User: What kind of surface does the nanobody cover on this putative transcriptional regulator from Methanoregula?

Target sequence: MREEEIFGRMLQEERKAKNISQEKLAKLAGLDRTFISLIENGKRSPTFSTILKICSSLDIAPSELFSIYEKKDPDYRIRKGGKQ

Starting nanobody: QVQLVESGGGLVQAGASLRLSCAASGSTSGFGRAILGWYRQAPGKQRELVAAILGIGDRTNYADSVKGRFTISRDRAKNMVYLQMNSLKPEDTAVYYCNFFLVLRRGYEESWGQGTQVTVSS

A model of the two together, with the target as the first chain:
């Protein structure tokens, strides 16, 4: 739903920033290119295993990926001391 | 900037084994975190990924056609990557290419070897 759309857009931005195609990412991660496209378009929620494969393929720590996600999801804008 | 040289190809009979080696040289400071791969291209076909070993955790991925028969490995100290090919079949006949893929903060560096021929006769 909204989370899948935020995650998908974030993933697309991170992949594009590294100039890596959907096809290359899918090959490196052992996934189907169509599956990468569905995730990026918010049409599919990846499993935890899929997220780890993607992180390894983009050379990004899972903690760093979710730090980026938290900046984009309004539900993670916590009160005092959080990011607004 | 990274140069890759493959070795270990040749002509073998079906059922045989071969071990391909790829030596990386030049600007190899990122070798330990690079994604290393073996690709192959048979006549009239597109180049396909055979095996990859990822920088984080040394996770491996294999083409379905080679799972259980081929094993990719790396030696970070020697800047080497290997492909152990067991139970070879005529359909494994191809030119095999080593690939170095180093993800950067913005973009990547990619290098290819010149390829080594593997021919499996029936």

Advisor: The surface in question is mostly helical, with connecting loops, and mixes charged, polar and aliphatic side chains. The starting nanobody has no reliable placement on it. All structures and outcomes here are computed predictions, untested by experiment. Residues are numbered sequentially along each chain, not by an antibody scheme, and each mutant builds on the template, the best design so far.

User: What does aspartate in place of Tyr108, in the binder's CDR3, do?

Advisor: It is predicted to impair binding. Neither version settles into a trustworthy pose, so contacts cannot explain why. The starting design remains the template.

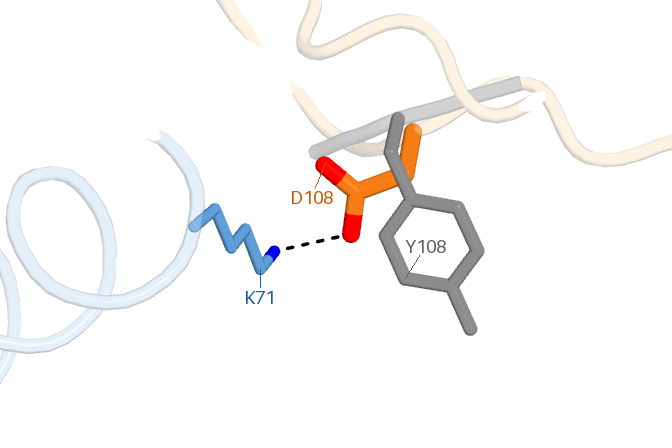
Aspartate in place of Tyr108 is shown with target Lys71, with the old side chain gray, the new one orange and the target blue. In every panel, a dashed line is a polar contact in that particular model; the text counts only contacts that most of the models share.

User: What about phenylalanine in place of Leu104 and serine in place of Tyr108, both in CDR3?

Advisor: Predicted binding is improved, and both enter the template. A defined pose appears, with Ser108 hydrogen bonding to the backbone of target Lys18 and Asn19, and Phe104 grazing that lysine. A small hydroxyl side chain plausibly suits a close approach to backbone, though either replacement could be responsible.

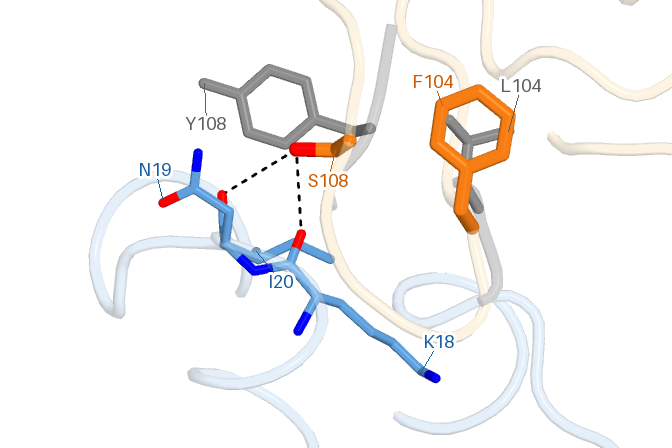
Serine in place of Tyr108 and phenylalanine in place of Leu104 appear with target Lys18, Asn19 and Ile20.

User: And tyrosine in place of Arg59 in CDR2, with leucine in place of Phe104?

Advisor: This mutant comes out behind in the prediction. Arg59 only brushes target Lys53 and Ser56, and Phe104 target Lys18, yet the pose becomes uncertain without them. Such light contacts explain little.

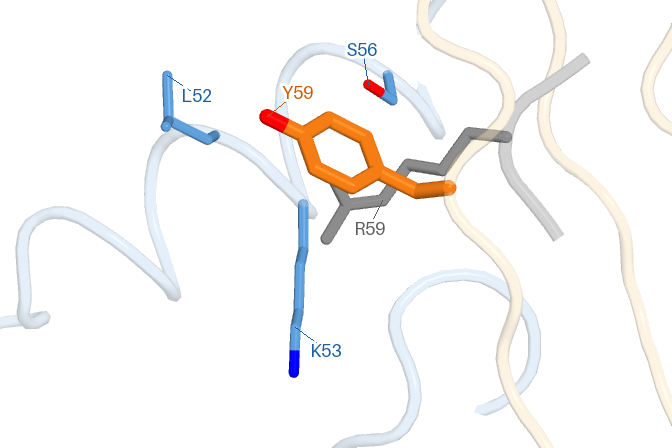
Tyrosine in place of Arg59 is shown with target Leu52, Lys53 and Ser56.

User: How does isoleucine in place of Leu54, in CDR2, fare?

Advisor: It is computed to be favorable and is kept. Leu54 rests against target Ser56, while isoleucine also reaches target Leu28. Binder Arg59 now lies against target Lys53 and hydrogen bonds to the backbones of that lysine and Leu28. The size is the same, so the different shape probably seats the loop better.

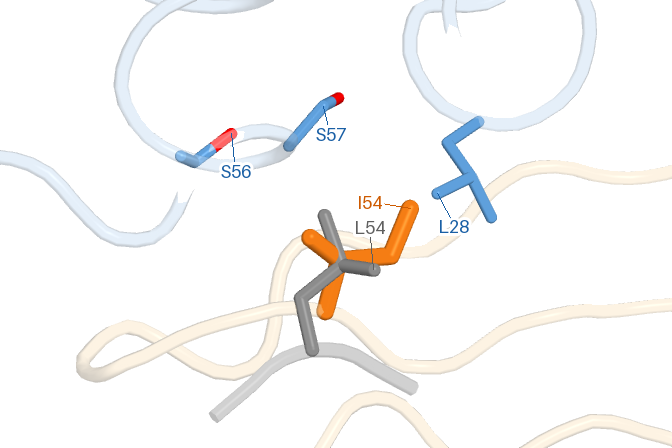
Isoleucine in place of Leu54 appears with target Leu28, Ser56 and Ser57.

User: What about proline in place of Ile35 in CDR1, with aspartate in place of Gly107 in CDR3?

Advisor: Predicted binding is sharply reduced. In the template, Ile35 packs against target Leu28 and Ser57, and Gly107 shares a main-chain hydrogen bond with target Ala17. The mutant has no dependable pose. Adding proline or removing glycine restricts the backbone, so either might distort a contact loop.

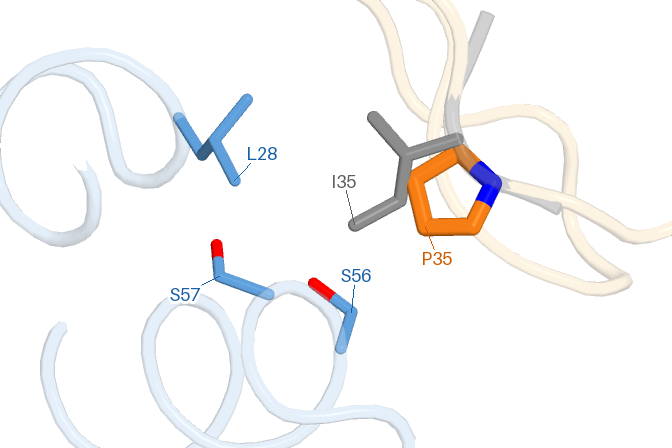
Proline in place of Ile35 is shown with target Leu28, Ser56 and Ser57.

User: And glutamine in place of Asn61, in CDR2?

Advisor: This is predicted to improve binding and joins the template. Asparagine's hydrogen bond to the backbone of target Lys27 gives way to packing against target Gly30, and the backbone of binder Phe104 gains a hydrogen bond to target Lys18. The extra methylene may help cover the surface that a glycine leaves open.

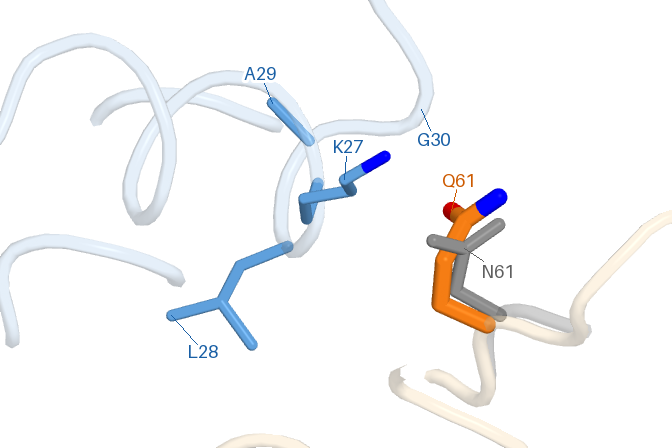
Glutamine in place of Asn61 appears with target Lys27 through Gly30.

User: What happens in CDR1 with glutamine in place of Arg33 and leucine in place of Ile35?

Advisor: The pair is computed to be strongly unfavorable. Arg33's salt bridge to target Asp59 disappears, and glutamine finds no lasting partner. The pose shifts, with Leu35 meeting target Lys27 and Leu28 instead of Leu28 and Ser57. CDR2 loses contacts with target Lys53 and Ser56, and new ones around target Lys24, Lys27 and Leu28 apparently do not compensate.

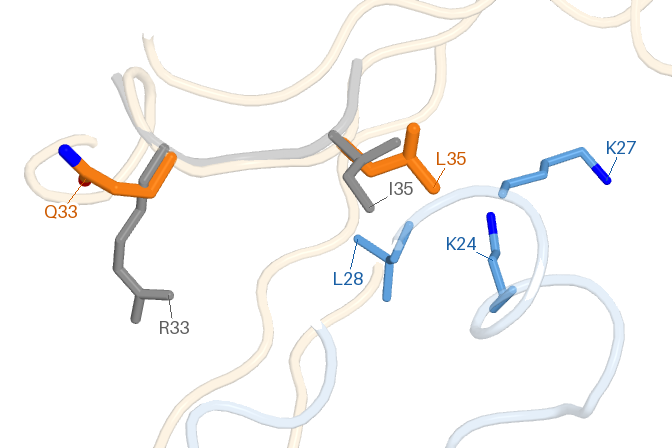
Leucine in place of Ile35 and glutamine in place of Arg33 are shown with target Lys24, Lys27 and Leu28.

User: How about tyrosine in place of Arg59 with asparagine in place of Gln61?

Advisor: It comes out far behind in the prediction, with no clear placement. Arg59 hydrogen bonds to target Ser56, Ser57 and the backbones of Leu28 and Lys53, a site that a rigid ring may fit poorly. The mutant also undoes the favorable glutamine against target Gly30, so tyrosine cannot take all the blame.

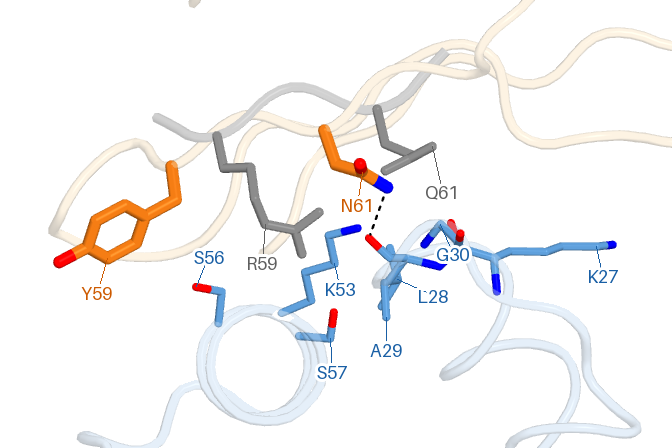
Tyrosine in place of Arg59 and asparagine in place of Gln61 appear with target Leu28, Gly30, Lys53, Ser56 and Ser57.

User: What does tryptophan in place of Ser108 do?

Advisor: It is predicted to impair binding severely. Serine hydrogen bonds to the backbone of target Lys18, whereas tryptophan leaves the pose unresolved. The indole is probably too bulky for that approach.

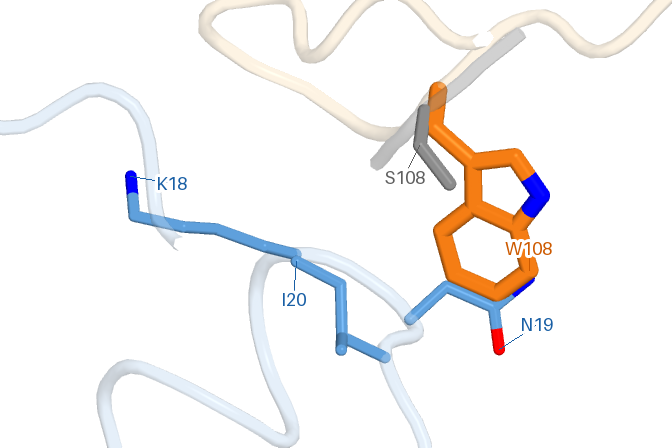
Tryptophan in place of Ser108 is shown with target Lys18, Asn19 and Ile20.

User: And leucine in place of Ile54, with lysine in place of Glu110 in CDR3?

Advisor: Predicted binding is greatly reduced, and no convincing pose remains. The first replacement gives up the isoleucine fitted against target Leu28 and Ser56. The second removes a salt bridge with target Lys24 and likely repels that lysine.

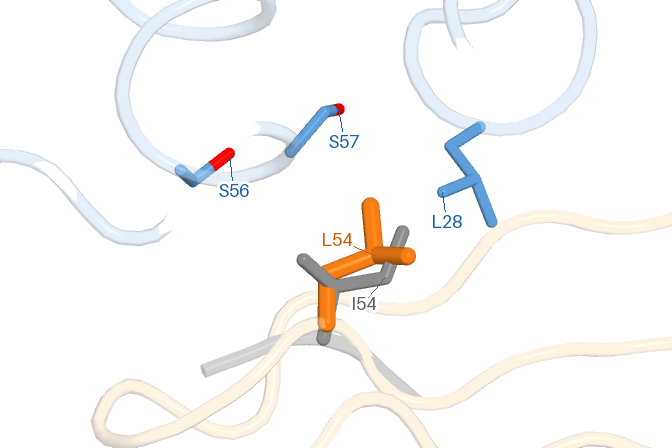
Leucine in place of Ile54 appears with target Leu28, Ser56 and Ser57.

User: What about threonine in place of Ser108?

Advisor: It is computed to be highly unfavorable. Threonine retains a hydroxyl, yet the pose that lets serine bond to the backbone of target Lys18 is no longer reliable. Even one added methyl may crowd the site or alter the loop's shape.

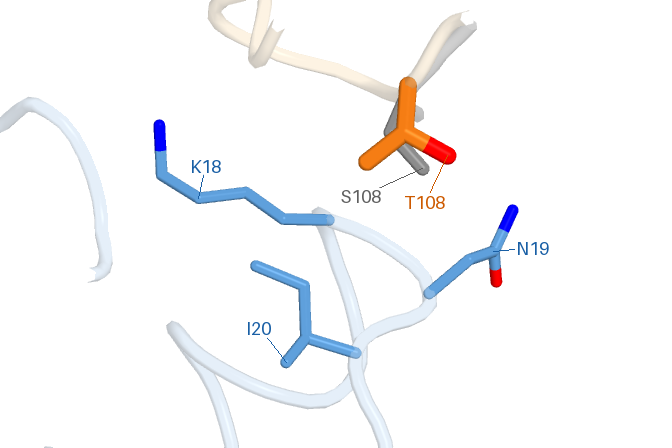
Threonine in place of Ser108 is shown with target Lys18, Asn19 and Ile20.

User: How do tyrosine in place of Phe101 and phenylalanine in place of Arg106, both in CDR3, fare?

Advisor: They come out far behind in the prediction. Phe101 packs against target Ile20 and Lys24, Arg106 skims target Ala17, and the mutant cannot be placed with confidence. A hydroxyl may be costly at that largely nonpolar contact, but the two effects cannot be separated.

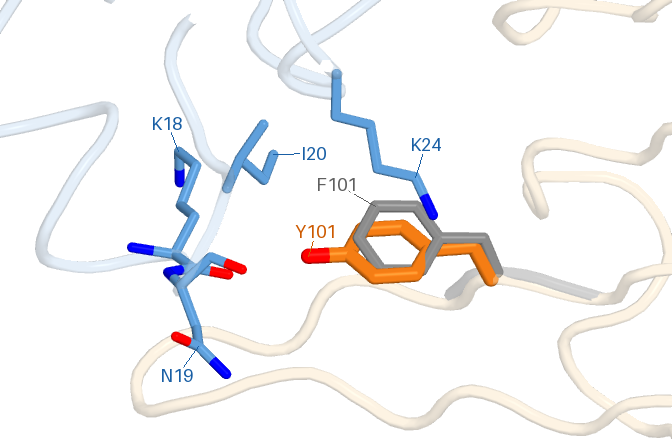
Tyrosine in place of Phe101 appears with target Lys18, Asn19, Ile20 and Lys24.

User: And leucine in place of Phe101 with isoleucine in place of Val103?

Advisor: Together they are predicted to improve binding, and both carry forward. Leu101 keeps target Ile20 but lets go of Lys24. Ile103 adds target Leu58 to valine's contacts with Lys18, Ile20 and Asp59. Better aliphatic packing seems to outweigh the loss of binder Phe104's backbone hydrogen bond.

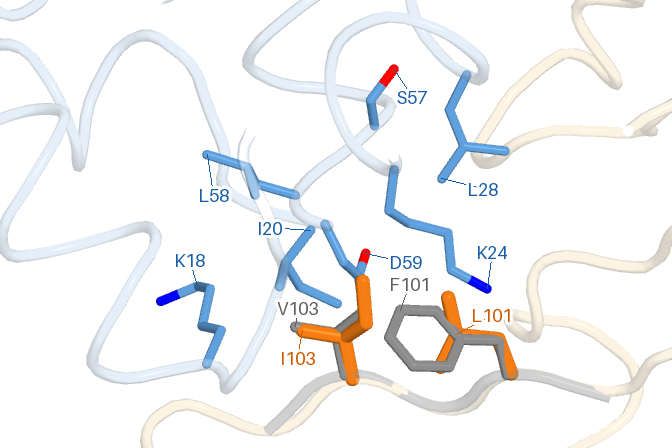
Isoleucine in place of Val103 and leucine in place of Phe101 are shown with target Lys18, Ile20, Lys24, Leu58 and Asp59.

User: What about aspartate in place of both Ile103 and Phe104?

Advisor: Predicted binding is drastically reduced, and the pose becomes uncertain. Ile103 nestles among target Lys18, Ile20, Leu58 and Asp59, while Phe104 only grazes the lysine. A carboxylate at position 103 would face hydrophobic residues and another acid, probably the larger problem.

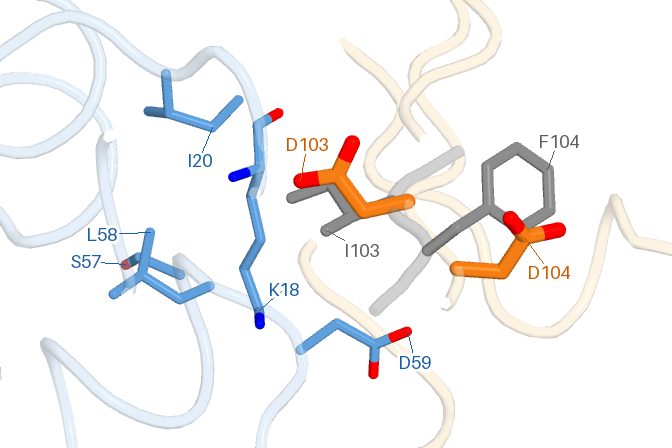
Aspartates in place of Ile103 and Phe104 appear with target Lys18, Ile20, Leu58 and Asp59.

User: What follows from valine in place of Leu36 in CDR1 and methionine in place of Ile54?

Advisor: This mutant comes out ahead in the prediction and becomes the template. Neither residue at position 36 holds a target contact, and Met54 keeps isoleucine's partners, target Leu28 and Ser56. The new packing is at binder Ile56, against target Asp59 and Ile60, suggesting that one or both replacements adjust how CDR2 sits.

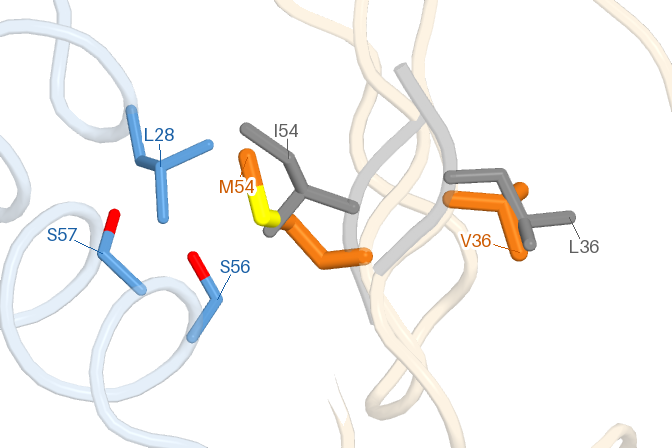
Methionine in place of Ile54 and valine in place of Leu36 are shown with target Leu28, Ser56 and Ser57.

User: And arginine in place of Gly57 with isoleucine in place of Arg59, in CDR2?

Advisor: Predicted binding is essentially unchanged, so the template stays. Binder position 57 has no steady partner either way, and Ile59 merely brushes target Ser56, without arginine's hydrogen bonds. Binder Ile56 loses its packing, and Gln61 leaves target Gly30. Other contacts may compensate: the backbone of binder Arg47 bonds to target Lys27, binder Leu49 meets target Leu28, and Gln61 bonds to the backbone of target Ala29.

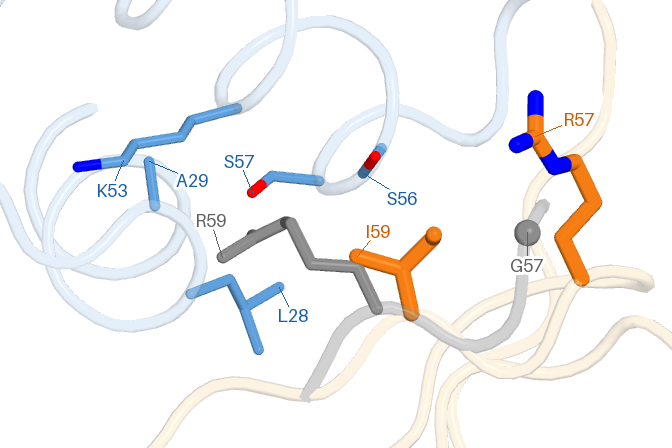
Isoleucine in place of Arg59 and arginine in place of Gly57 appear with target Leu28, Ala29, Lys53, Ser56 and Ser57.

User: Which design is best overall?

Advisor: It is the template carrying Val36, Met54, Gln61, Leu101, Ile103, Phe104 and Ser108. Its predicted binding is far better than at the start, and its interface is confidently modelled.

Final nanobody: QVQLVESGGGLVQAGASLRLSCAASGSTSGFGRAIVGWYRQAPGKQRELVAAIMGIGDRTQYADSVKGRFTISRDRAKNMVYLQMNSLKPEDTAVYYCNFLLIFRRGSEESWGQGTQVTVSS

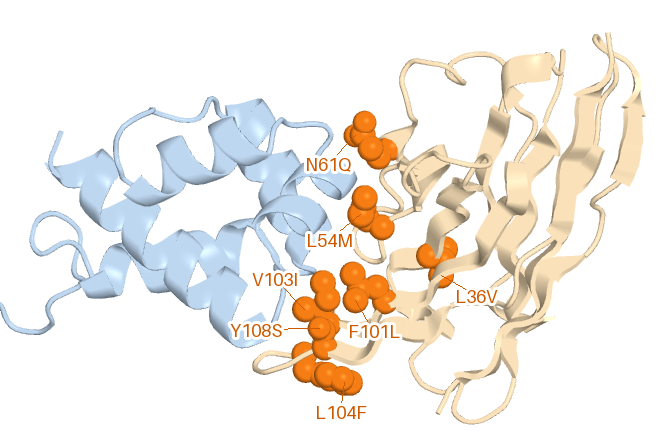
The whole final complex shows the target in pale blue and the binder in pale orange, with side chains that differ from the start as orange spheres.

User: What does this target want from a binder?

Advisor: The predictions favor a hydrophobic center: binder Ile35 and Met54 on target Leu28, binder Leu101 and Ile103 on target Ile20, and binder Ile56 on target Asp59 and Ile60. Around it they favor complementary charges, with binder Arg33 facing target Asp59 and binder Glu110 facing target Lys24. Small Gly107 and Ser108 bond to the target backbone at Ala17 and Lys18, and glutamine outdoes asparagine at binder position 61. Binder Arg59 supplies a hydrogen bond network, though a mutant without it holds level.

The predictions disfavor tryptophan or even threonine in place of Ser108. On the less certain evidence of paired replacements, they also argue against breaking either salt bridge, putting acids at binder positions 103 and 104, tyrosine at 59 or 101, or proline at 35 with aspartate at 107.